The target was a protein containing a dinitrogenase iron-molybdenum cofactor biosynthesis domain. The site lay where a stretch of β-sheet ran beside a helix, mixing aliphatic side chains with lysines and glutamates.

Target sequence: MKRIALSTFNNRISSRLDSADEIQILTLKDKLVKKTETIRIIPSSPLDKIQQILELNPDVLICGGLTQLCDSKLKNSKINVIPWVKGNTEEVLKEFIEGRLSETELTSEKIN

The binder was a 125-residue nanobody, which began as: QVQLVESGGGVVQTGDSLMLSCTVSGHTDYFWYMGWFRQTPRKQREFVAAITLLGNSKIYGNSVKGRFTVSRDNAKNMVYLRMNSLKPEDTAVYFCAVSGRVTTDETDESVYDYWGQGTQVTVSS

A model of the two together, with the target as the first chain:
Amino acid sequence: MKRIALSTFNNRISSRLDSADEIQILTLKDKLVKKTETIRIIPSSPLDKIQQILELNPDVLICGGLTQLCDSKLKNSKINVIPWVKGNTEEVLKEFIEGRLSETELTSEKIN
Amino acid sequence: QVQLVESGGGVVQTGDSLMLSCTVSGHTDYFWYMGWFRQTPRKQREFVAAITLLGNSKIYGNSVKGRFTVSRDNAKNMVYLRMNSLKPEDTAVYFCAVSGRVTTDETDESVYDYWGQGTQVTVSS
């Protein structure tokens, strides 16, 4: 089983991780959704928001833009972060489940 | 076994409203699509409506768009069809259906893995 977190705002992946107001967590087995839950992020500093995400302890985090500081904190937690993702939450989730987002992240890391 | 049970059908007058419910039991998985189809004795099964896992997308057949609303409650594992401004042409057996497949044409009945036995809706003139 794998827990997938998406940082969202108004049914879309939030353009910046520190601007997200919800985390959608899906528990997957293979390509099947076993559980869904929505976690509201308490309005707080960017680092406090990262700490809330760390406490959720997902296997994968799909998000928009993040700072080097936030990225560094997430990497220490062993969360697999797929950053710089845009679009509707369900469309992004479809791409991830079908393996297209995971493949894109591994080969297309943004340099700038 | 996955089981789907429709309820809420009945006989109503033109212009009335009805709400159909469908309970999905016998499993722990969430289905990507939950939807409604309808059948009259002389026609192929017609797509009515579908809703995606998180409710971000709702898809309607042309003949019901603007009059019907689909919704789902994942905590209760239910899907609903609120039918407003009913017409005699809406008379049919209504079936709920679910699909775990994340891709493709949600209006195509062949992509739905599990089906209910149907509930009759009759709209008198």

Residues were numbered sequentially along each chain, not by an antibody scheme. Initially, CDR1 lay along the target strand from Val33 to Thr36, CDR2 gathered around target Glu90, and CDR3 reached Lys94 and Glu98 on the same helix. All structures and binding effects described here were computed rather than measured.

In the first step, the binder carrying Asp29Pro and Tyr33Asn in CDR1 was predicted to underperform the starting design, which remained the running best. Asp29 had formed a salt bridge with target Lys34, and Tyr33 a hydrogen bond with target Lys94. The variant could not be placed reliably, but proline lacks the charge and asparagine the reach of the residues they replaced.

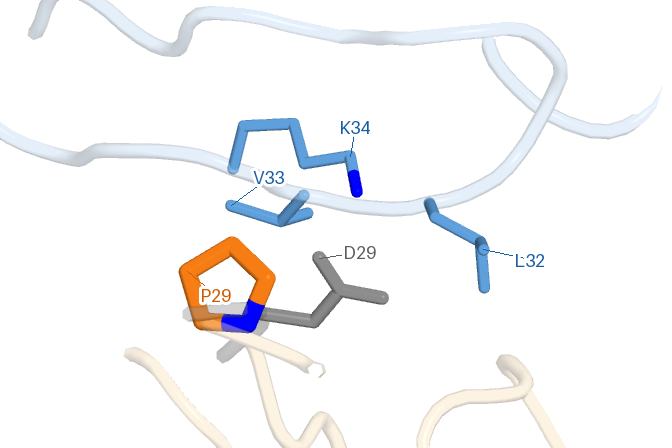
Asp29Pro overlaid on the earlier pose near target Val33 and Lys34, with the old side chain gray, the new one orange and target residues blue. Only one of the repeated predictions is pictured each time, with dashes for its possible hydrogen bonds; a bond that most other predictions lack is treated as absent in the text.

The affinity of the Asn56Tyr variant was estimated to be close to that of the running best, and it was not kept. This CDR2 residue lost hydrogen bonds to target Asn11 and Glu90 but still lay against both and reached Thr89, so packing may have offset the polar losses.

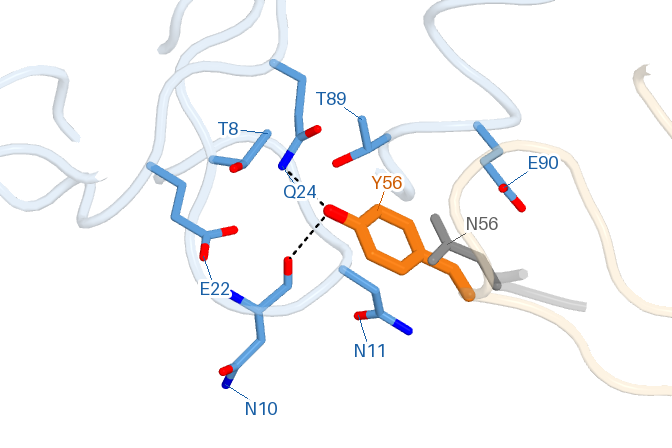
Asn56Tyr beside target Asn11, Thr89 and Glu90.

The CDR2 variant with Thr52Ile and Leu54Tyr was expected to bind less avidly than the running best. Both Thr52 and the backbone of Leu54 had hydrogen-bonded to target Glu90. No dependable pose emerged, and either the missing threonine hydroxyl or the bulkier ring could have been responsible.

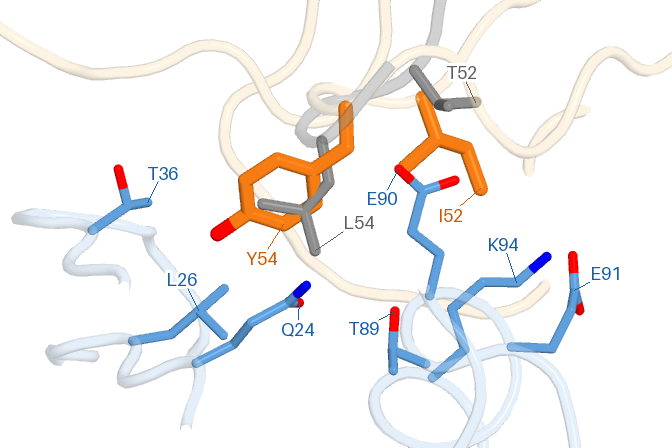
Thr52Ile and Leu54Tyr near target Gln24, Thr36 and Glu90.

With Gly55Asn in CDR2 and Val102Ile in CDR3, predicted binding was better, and both were carried forward. Asn55 kept the backbone hydrogen bond to target Glu90, packed against Asn11 and Glu90, and hydrogen-bonded to Asn88. Where Val102 had rested on target Lys94, Ile102 met the hydrophobic Val33 and Ile97 and bonded to the backbone of Lys31. The pose also shifted: binder Ser57 gained a hydrogen bond to target Glu90, while binder Tyr30 lost its backbone bond to target Val33. Neither mutation could be credited alone.

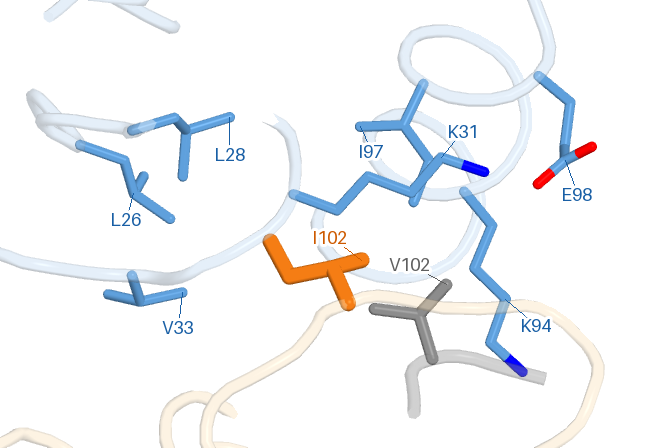
Val102Ile among target Lys31, Val33, Lys94 and Ile97.

The binder carrying Thr52Lys and Arg101Trp was predicted to fall far short of the running best. Thr52 had hydrogen-bonded to target Glu90, and Arg101 in CDR3 had leaned on target Leu32. The new arrangement was uncertain; although lysine complements glutamate in charge, it may have been too long here, and tryptophan may also have fitted poorly.

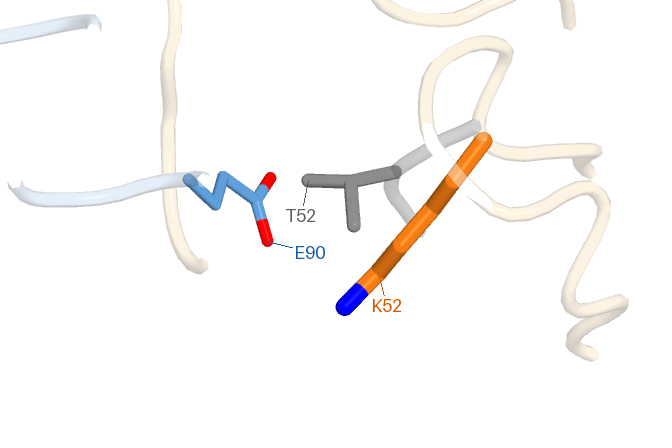
Thr52Lys beside target Glu90.

For Ser57Thr in CDR2, estimated affinity was about that of the running best, which stayed unchanged. Both residues hydrogen-bonded to target Glu90, consistent with their shared hydroxyl mattering more than the added methyl group.

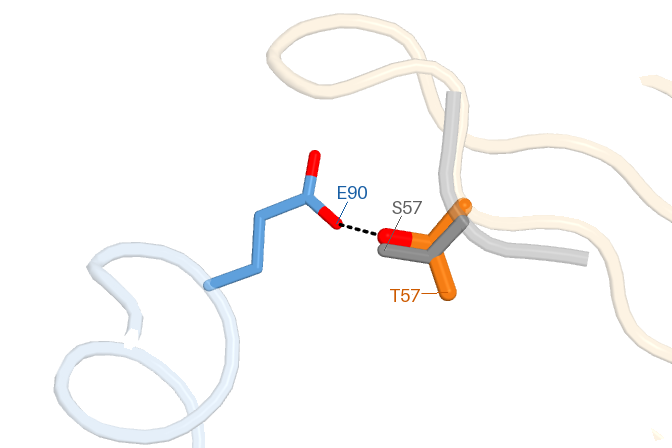
Ser57Thr beside target Glu90.

The CDR2 variant with Leu53Ile and Asn55Ser was expected to bind far less avidly than the running best. Leu53 had only grazed target Thr36, whereas Asn55 had engaged target Asn11, Asn88 and Glu90. A shorter serine might not sustain those contacts, but without a trustworthy pose or separate variants the cause remained open.

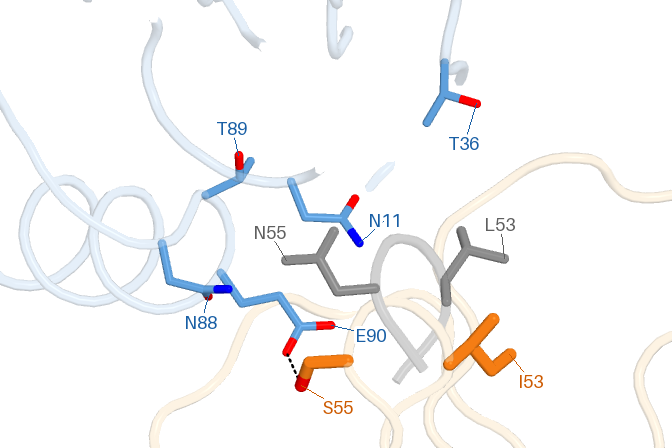
Leu53Ile and Asn55Ser near target Asn11, Thr36, Asn88 and Glu90.

Under Asp29Val, modelled binding was worse. The CDR1 salt bridge to target Lys34 gave way to glancing contact with Leu32 and Val33. Like the earlier variant containing proline here, this suggested that a negative charge suited the position.

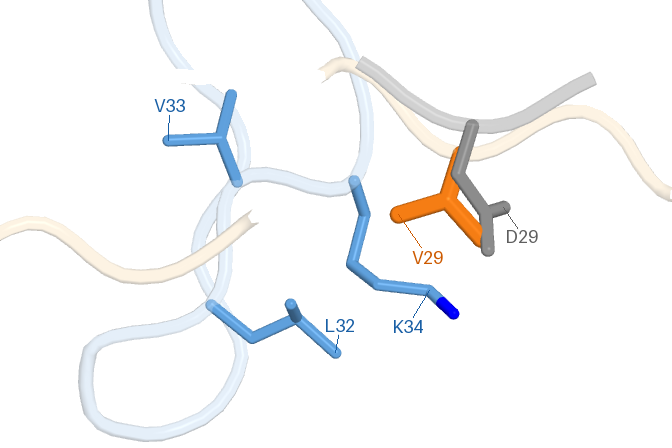
Asp29Val beside target Leu32, Val33 and Lys34.

The binder carrying Gly100Leu in CDR3 was predicted to underperform the running best. Its backbone hydrogen bond with target Val33 persisted, and binder Ile102 gained contact with target Lys94, so the contacts did not explain the decline. Glycine may have allowed a loop conformation less comfortable for leucine.

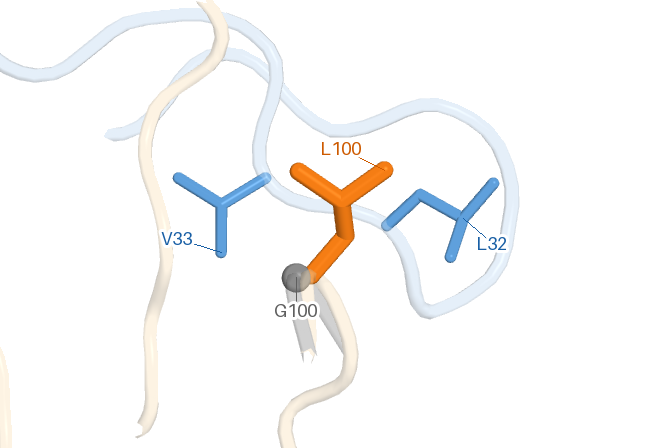
Gly100Leu beside target Leu32 and Val33.

The Thr104Ser variant's computed affinity was close to that of the running best, and the mutation was not retained. This CDR3 position exchanged packing against target Lys94 and Glu98 for a hydrogen bond to Glu98, while binder Ile102 reached that lysine, apparently an even trade.

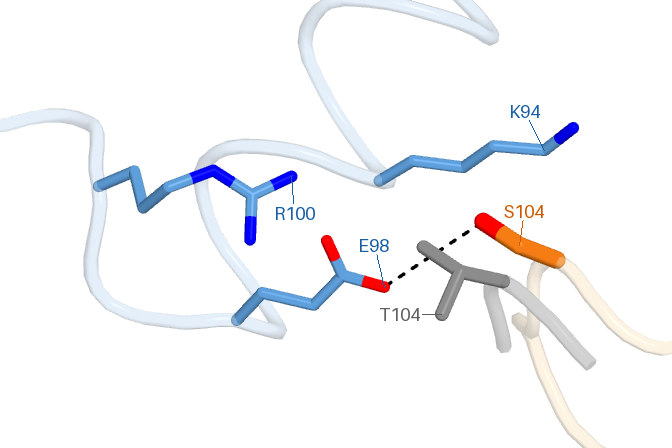
Thr104Ser near target Lys94 and Glu98.

The Glu106Arg variant was expected to bind far less avidly than the running best. Glu106 in CDR3 had formed a salt bridge with target Lys94. The variant's placement was unresolved, but reversing the charge plausibly turned attraction into repulsion.

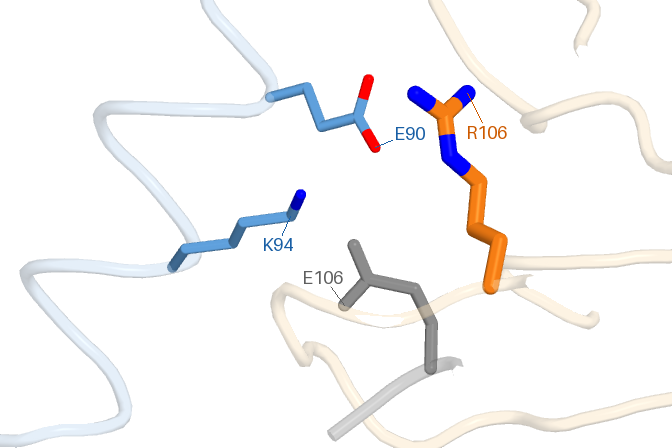
Glu106Arg near target Glu90 and Lys94.

With Ile102Met, predicted binding was worse. Methionine still touched target Val33 and Ile97 and added Leu28 and Leu93, but lost the backbone bond to Lys31; binder Tyr30 regained its bond to target Val33. Wider contact thus brought no net benefit, perhaps because a rigid, branched side chain suited this hydrophobic patch better than a flexible one.

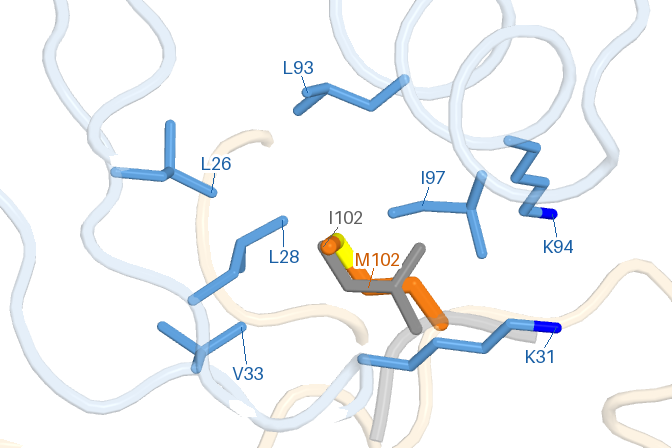
Ile102Met among target Leu28, Val33, Leu93 and Ile97.

In the next step, the binder carrying Asp105Ala in CDR3 was predicted to outperform the running best, and replaced it. Neither residue made lasting contact with the target, but binder Ile102 gained packing against target Leu93 and Lys94. The effect was presumably indirect, through loop shape or the removal of a negative charge.

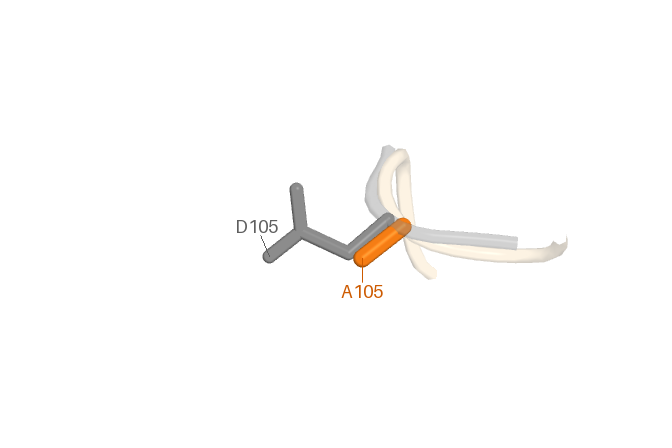
Asp105Ala, with no target residue close enough to be drawn.

The affinity of the variant with Tyr33Ala and Ile102Val was estimated to be far below that of the running best. Ala33 lost the tyrosine's faint contact with target Lys94. Val102 kept target Leu93 and Ile97 but no longer reached Val33 or Lys94. Poorer filling of the patch was one possible cause, and loss of the ring's support within the nanobody another.

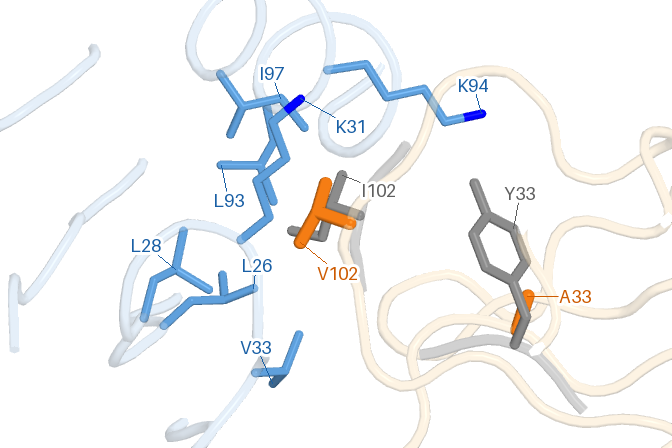
Tyr33Ala and Ile102Val near target Val33, Leu93, Lys94 and Ile97.

The variant with Tyr30Glu and Ser57Thr was expected to bind more avidly and became the running best. Tyr30 had lain across target Lys34, Lys35 and Thr36. Glu30 kept the Lys35 contact, paired its backbone with that of Lys34, and hydrogen-bonded to both the backbone and side chain of Thr36. Binder Asp29 and Leu53 gained packing on this strand, although Ile102 lost its bond to target Lys31 and Thr104 its contact with target Glu98. Thr57 merely preserved the bond to target Glu90 and had been neutral alone, making Glu30 the likelier contributor.

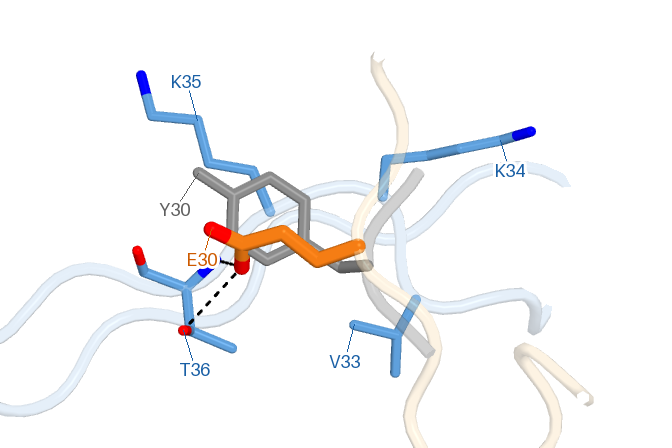
Tyr30Glu along target Lys34, Lys35 and Thr36.

Under the reversions Asn55Gly and Ile102Val, modelled binding was far worse. Gly55 retained only the backbone bond to target Glu90, giving up packing and a hydrogen bond that by then went to Thr89. Val102 lost target Val33 while recovering the Lys31 bond. Binder Leu54 and Asn56 gained contacts, but Glu30 lost its hydrogen bonds to the target strand, suggesting that the larger pair had helped to seat the whole nanobody.

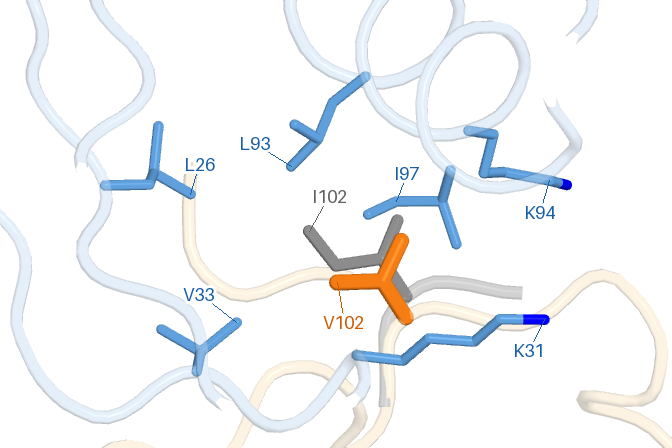
Ile102Val among target Lys31, Val33, Leu93 and Ile97.

The best design overall carried Tyr30Glu, Gly55Asn, Ser57Thr, Val102Ile and Asp105Ala. It was predicted to bind far better than the starting nanobody, with moderate confidence in the modelled interface.

Final sequence: QVQLVESGGGVVQTGDSLMLSCTVSGHTDEFWYMGWFRQTPRKQREFVAAITLLNNTKIYGNSVKGRFTVSRDNAKNMVYLRMNSLKPEDTAVYFCAVSGRITTAETDESVYDYWGQGTQVTVSS

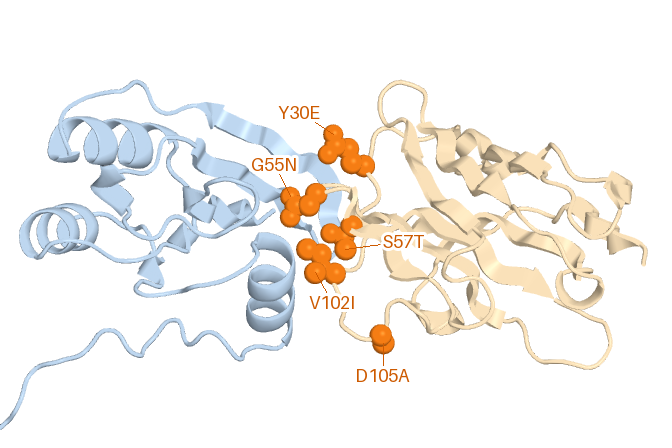
The final complex, with the target pale blue, the binder pale orange and side chains that differ from the start as orange spheres.

Taken together, the predictions favored a binder that engaged strand and helix at once. Along the target strand, they favored an acidic residue at binder position 29 opposite target Lys34, a hydrogen-bonding glutamate at 30 beside target Thr36, and glycine at 100. Around target Glu90, they favored compact polar side chains: threonine at 52, asparagine at 55 and either serine or threonine at 57, although positions 30, 52 and 55 were only ever changed alongside others. In CDR3, isoleucine at 102 best suited the patch formed by target Val33, Leu93 and Ile97, glutamate at 106 complemented target Lys94, and alanine was preferred to aspartate at 105. Binder positions 56 and 104 tolerated the substitutions tried. The predictions argued against breaking either salt bridge, placing leucine at 100 or methionine at 102 and, less directly, removing the hydroxyl at 52 or shortening the side chains at 55 and 102.